Mutating a minibinder against a Microvirga response regulatory protein

The target is a response regulatory domain-containing protein from Microvirga.

Target sequence: MTTHATSRPLVLVLEDEALIALNLQDELQDAGYDVAGPFTTCAAALEWLGTETPGAAILDAALKDGPCREIALELGRREVPFLIYSGHHEDRQLLAEFQHITWIEKPVPSVVLVEACRQLLIGCP

Starting minibinder: SVEEAIEEALELIEEILDIILSQPRPNRSDLSLVQFVREVVENENLNEYEAYRLVKALRRFKRRVERRQRAQQ

The predicted pose of the binder on its target:
Amino acid sequence: MTTHATSRPLVLVLEDEALIALNLQDELQDAGYDVAGPFTTCAAALEWLGTETPGAAILDAALKDGPCREIALELGRREVPFLIYSGHHEDRQLLAEFQHITWIEKPVPSVVLVEACRQLLIGCP
Amino acid sequence: SVEEAIEEALELIEEILDIILSQPRPNRSDLSLVQFVREVVENENLNEYEAYRLVKALRRFKRRVERRQRAQQ
Repeated sequence: MTTHATSRPLVLVLEDEALIALNLQDELQDAGYDVAGPFTTCAAALEWLGTETPGAAILDAALKDGPCREIALELGRREVPFLIYSGHHEDRQLLAEFQHITWIEKPVPSVVLVEACRQLLIGCP
Repeated sequence: SVEEAIEEALELIEEILDIILSQPRPNRSDLSLVQFVREVVENENLNEYEAYRLVKALRRFKRRVERRQRAQQ
């Protein structure tokens, strides 16, 4: 059966490395998700969140304009599940209030991030 | 060479943009991503390894955009 209607879960992505962003979007779209972004700055992502809400998010812990703390707080307020993808242990100090969130340490294959994202969306409630 | 990889990346970016913008409703994620990658290619000092890895990723992206275009028709 062919259908036109697709309601693909929307995943917000904050990532400022082009190769990682390309691979991640490719893997997410292959898995049946749409991608918001990728956003390379916290400011751009906050602006987007002013008018949109994703179903889940993958957050680089630190972008070129600083740590993603305000994004994480806003997602938490909206009860949007998210994970943090971090390349430096120092990021845990900057975002210490989010230690209960799933943290994935760079580098990992993009498929690991996609599977973690799937678990966020399936992991109900 | 790095110069050759950058030239190919820019050519792929233009091809991807043409496909995206030819759609009745261009995909915002695809458009945002290709524009971001163009900024990286134009403004950052990529080494040869990074540039060729990016070319390979852009080729995959182009195939995905083409597949999405067919699904809209």

All structures and effects described here are computed predictions, and none has been confirmed by experiment.

The L33N/F36V variant is predicted to bind far less avidly than the starting design, which remains the parent sequence. Both positions lie on the binder's second helix, where L33 rests against target A21, L22, Q25 and P38, and F36 covers target D16, E17, A18 and T40. With a polar asparagine and a smaller valine in their places, the binder cannot be reliably placed on the target. Lost hydrophobic packing is a likely cause, though the two mutations cannot be judged separately.

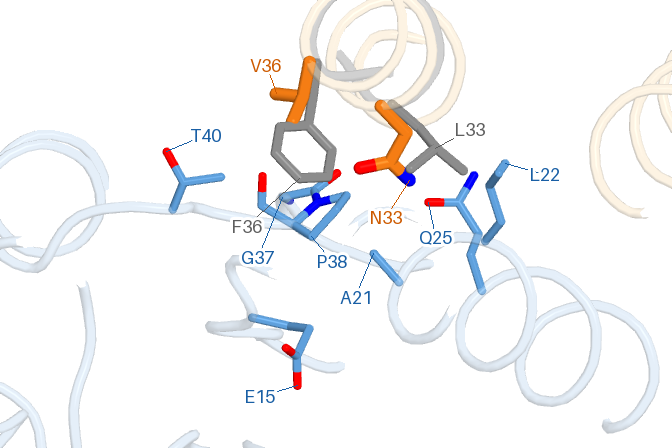
L33N/F36V laid onto the parent's pose, with old side chains in gray, new ones in orange and target residues, including L22, Q25, P38 and T40, in blue. Each close-up shows one of several predicted models, with close polar atoms joined by dashes; some don't hold up in repeat predictions, and the text doesn't count them.

The binder bearing R28E is expected to perform like the parent sequence. Neither arginine nor glutamate at this second-helix position keeps a steady hold on the target, which may explain why reversing the charge matters so little. A hydrogen bond from binder R60 to target N23 disappears at no evident cost. The mutation is not kept.

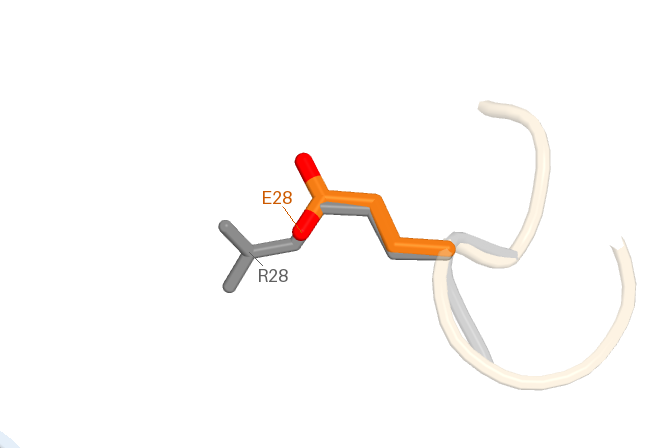
R28E, with the old binder laid onto the new pose and no target residue near enough to draw.

A57I is probably a worse binder, according to the prediction, and is dropped. A57 sits on the binder's third helix with its methyl group against target L22. The isoleucine variant has no dependable pose, so its contacts are unknown, but a branched side chain may be too bulky for this spot.

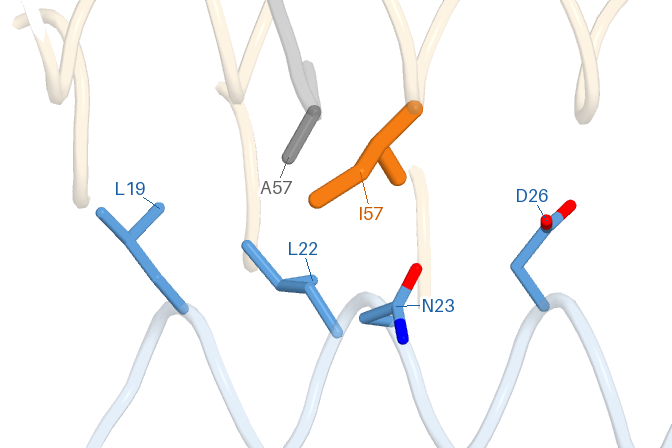
A57I beside target L19, L22, N23 and D26.

The L33R/R60A variant is modelled to bind the target far worse than the parent sequence and is discarded. It puts a charge where binder L33 meets target L22 and P38, and removes the third-helix arginine that hydrogen bonds to target N23 and forms a salt bridge with D26. No trustworthy arrangement of the complex emerges, and either mutation could be responsible.

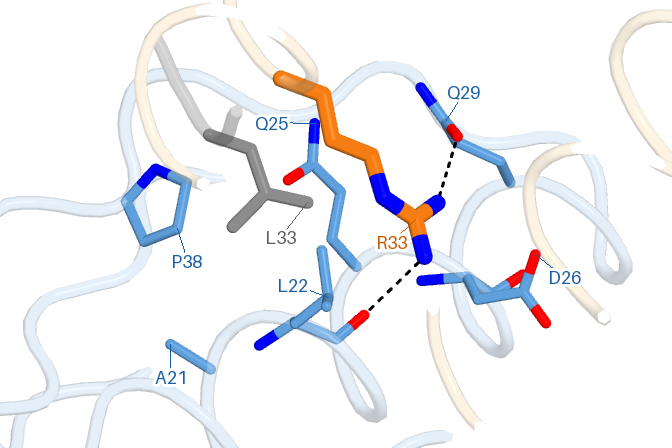
L33R among target A21, L22, Q25 and P38.

The predicted effect of S29F/L33A on binding is negative, so the parent sequence stands. On the second helix, S29 hydrogen bonds to the backbone of target V35. Phenylalanine has no hydroxyl to offer there, and alanine can fill little of the space L33 occupies beside target L22 and P38. Both are plausible costs, but the variant's placement is too uncertain to confirm either.

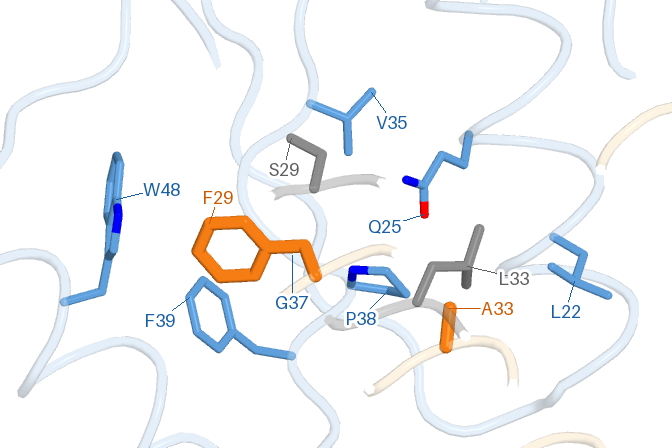
S29F/L33A near target L22, Q25, V35 and P38.

The F61Y variant is predicted to bind far more avidly than the parent sequence. On the third helix, F61 touches only target L22. Tyrosine preserves that contact, also lies against target D26 and hydrogen bonds to Q25. A ring tipped with a hydroxyl seems well suited to this boundary between nonpolar and polar surface. Elsewhere, binder S29 gains a hydrogen bond to target Q25, and binder R60 trades its bond to target N23 for a salt bridge with E27. F61Y joins the parent sequence.

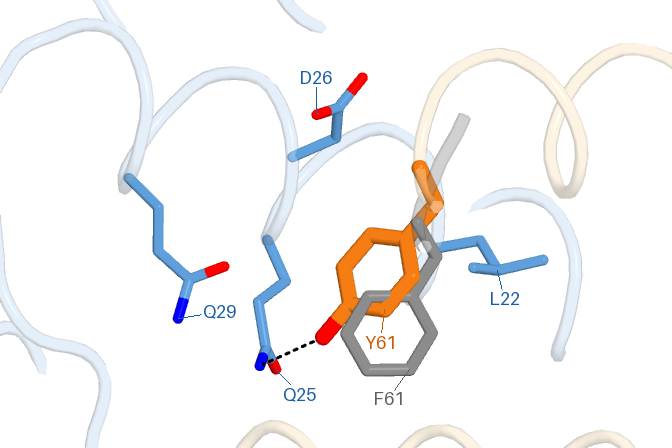
F61Y with target L22, Q25, D26 and Q29.

The binder bearing A57G is expected to underperform this new parent sequence and is set aside. Alanine sits against target L22, whereas glycine only grazes L22 and N23, and a new contact between binder F36 and target A21 does not make up the difference. Glycine also tends to destabilize helices. Together with A57I, this suggests that a methyl group is about the size this position needs.

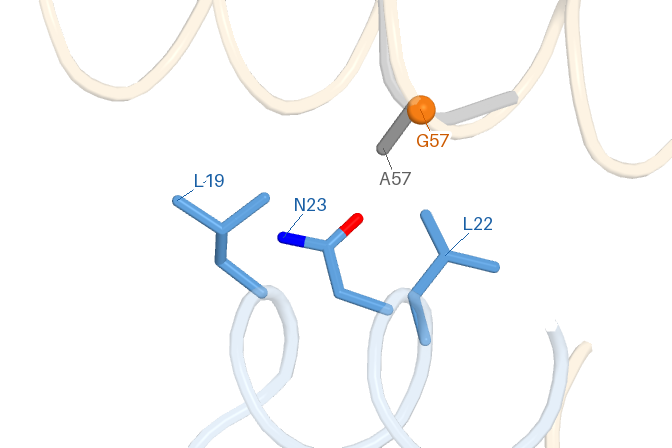
A57G beside target L19, L22 and N23.

L33F/R68T comes out of the prediction as probably a worse binder and is not adopted. Phenylalanine keeps leucine's contacts with target L22 and Q25 but loses A21 and P38, while threonine on the third helix gives up R68's hydrogen bond to target Q29. The whole binder shifts: its S29 leaves target Q25 and V35 for D34, its R28 pairs with target E52, and its S32 bonds to the backbone of target G37. The larger ring may force this move, although no variant tests it alone.

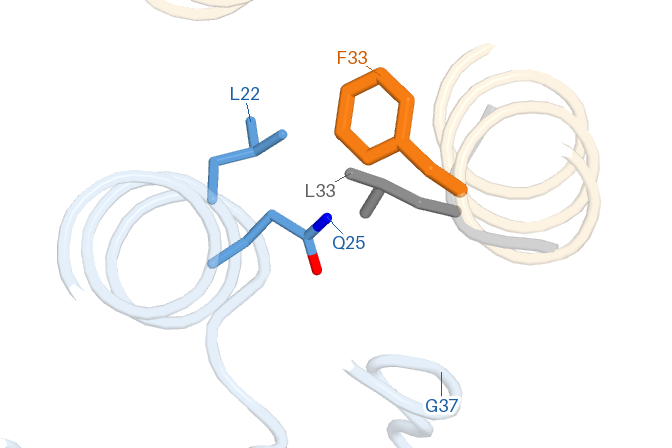
L33F near target L22, Q25 and G37, with the old binder laid onto the new pose.

The A57G/Y61F variant is computed to bind far worse than the parent sequence and is rejected. Glycine again only brushes target L22, and phenylalanine retains L22 while losing tyrosine's contacts with target Q25 and D26. Binder S29 also loses a hydrogen bond to Q25. The drop exceeds that for A57G alone, pointing to an added cost from removing the hydroxyl.

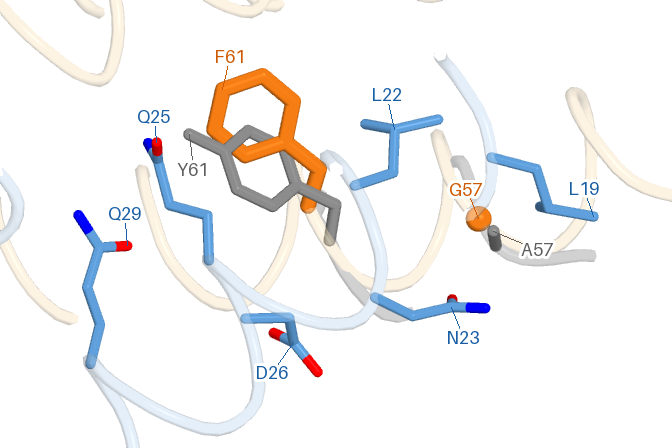
A57G/Y61F with target L22, N23, Q25 and D26.

The modelled effect of R60K/R68E on binding is positive, and both mutations enter the parent sequence. Lysine maintains arginine's salt bridges to target D26 and E27, while glutamate loses R68's hydrogen bond to target Q29 and finds no lasting partner. Binder Y61 now packs against target Q25, but binder S29 and D30 give up contacts with the target. These changes do not explain the gain, and neither mutation can take the credit alone.

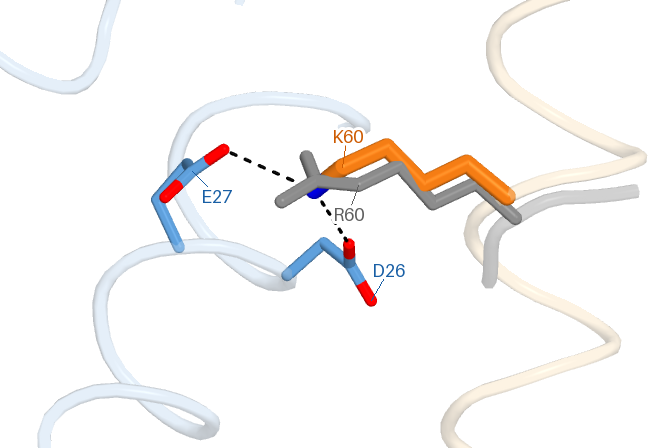
R60K beside target D26 and E27.

The Y61F variant is predicted to bind far less avidly than the updated parent sequence, so tyrosine stays. Here Y61 lies against target L22, Q25 and D26, whereas phenylalanine reaches only L22, and binder R64 loses its packing against target D30. Since tyrosine shows no hydrogen bond to Q25 in this parent, its value probably includes its longer reach over the polar surface.

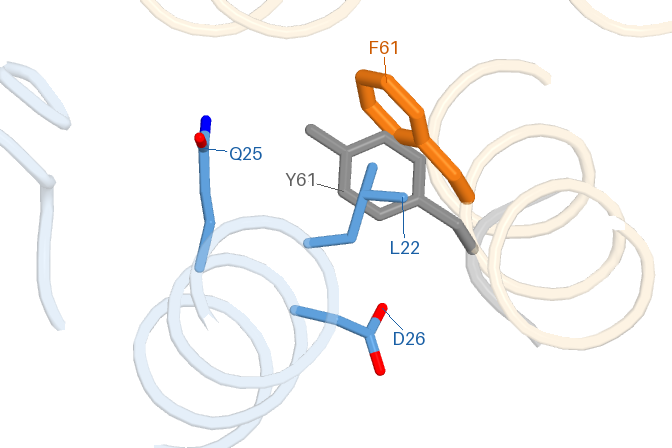
Y61F with target L22, Q25 and D26.

The binder bearing R64L is expected to underperform the parent sequence by a wide margin and is dropped. Both side chains at this third-helix position lie along target D26, Q29 and D30, but only arginine forms a salt bridge with D26. With the packing partners unchanged, positive charge appears to be what this acidic patch rewards.

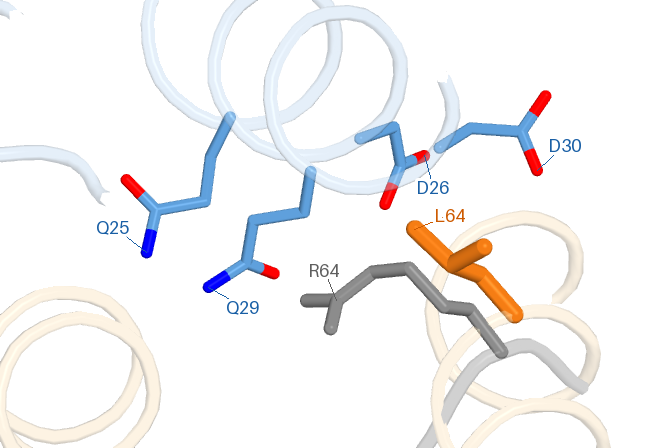
R64L next to target Q25, D26, Q29 and D30.

F36M is, by prediction, probably a far worse binder and is not kept. Methionine still reaches target A18 and T40 but misses phenylalanine's contact with D16. Binder S29, Y61 and R64 also lose contacts, while binder K60 gains packing on target D26. A flexible chain seems a poor substitute for a broad, rigid ring here.

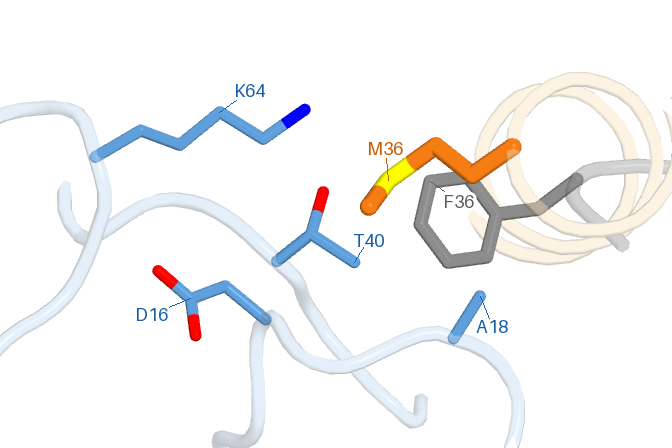
F36M among target D16, A18, T40 and K64.

The L58F variant is modelled to bind the target far worse than the parent sequence, and leucine is retained. Both residues meet target L22 from the third helix. Binder Y61 loses its packing on target Q25, yet binder S29, D30 and F36 gain contacts, so the contacts give no clear explanation. The ring may crowd its neighbors.

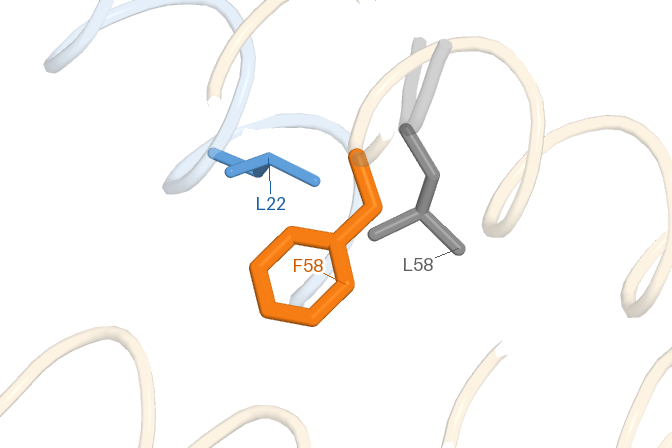
L58F beside target L22.

The predicted effect of S32R on binding is positive, and it is carried forward. Serine on the second helix only skims target G37, while arginine stretches along the target loop of G37, P38 and F39. No salt bridge appears, so the benefit may come from length more than charge. Binder S29 also regains contacts with target Q25 and V35, and binder D30 with target Q29, while binder Y61 goes from packing on Q25 to hydrogen bonding with it.

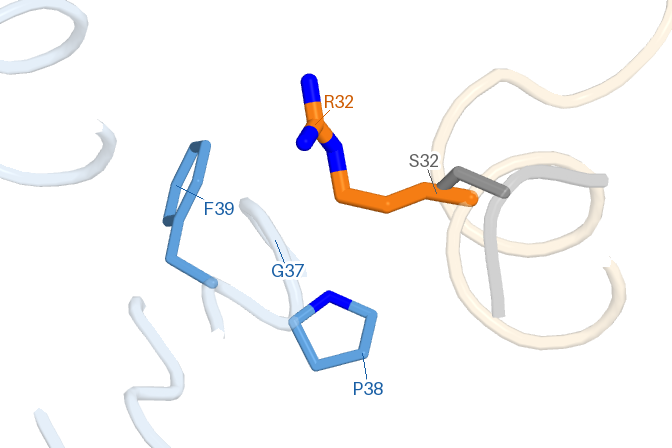
S32R with target G37, P38 and F39.

The L58R/Y61F variant is expected to bind far less avidly than the parent sequence and is discarded. It replaces a leucine that meets target L22 with a charged residue and removes the hydroxyl that bonds to target Q25. No reliable pose results. Y61F is already very costly alone, so the share due to L58R is unknown.

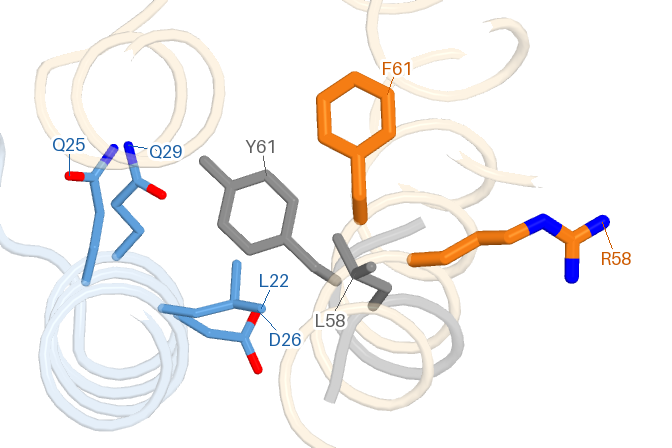
L58R/Y61F laid onto the parent's pose, near target L22, Q25, D26 and Q29.

The best design overall is S32R/R60K/F61Y/R68E, which has a confidently modelled interface and is predicted to bind far better than the starting minibinder.

Final sequence: SVEEAIEEALELIEEILDIILSQPRPNRSDLRLVQFVREVVENENLNEYEAYRLVKALRKYKRRVEREQRAQQ

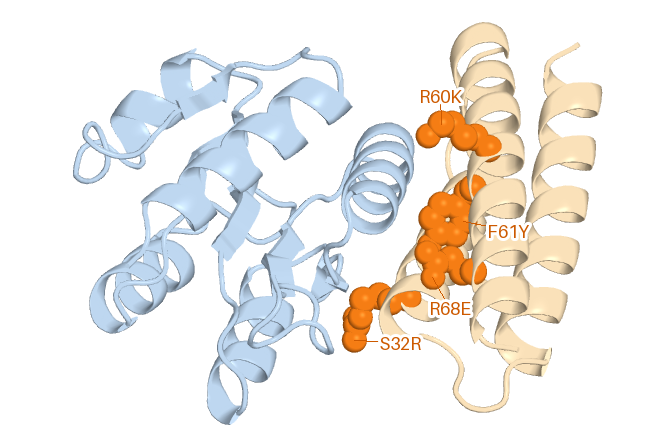
The final complex, with the target in pale blue, the binder in pale orange and side chains that differ from the start as orange spheres.

The predictions favor a binder that surrounds target L22 with closely fitted side chains: leucine at 33 and 58, alanine at 57 and tyrosine at 61, which also reaches target Q25 and D26. Beside this core, they favor phenylalanine at 36 over target D16, A18 and T40, and a long arginine at 32 along target G37 to F39. The target's acidic D26, E27 and D30 are best met by positive charge, with arginine at 64 and a basic residue at 60. Lysine serves at 60, though its gain is seen only together with R68E.

Binder position 28 tolerates a charge reversal, but the core looks much less forgiving. The predictions argue against enlarging or shrinking A57, putting a ring at 58, swapping F36 for methionine, making R64 hydrophobic or removing the hydroxyl of Y61. Every variant that replaces L33 also fares worse, although each carries a second mutation.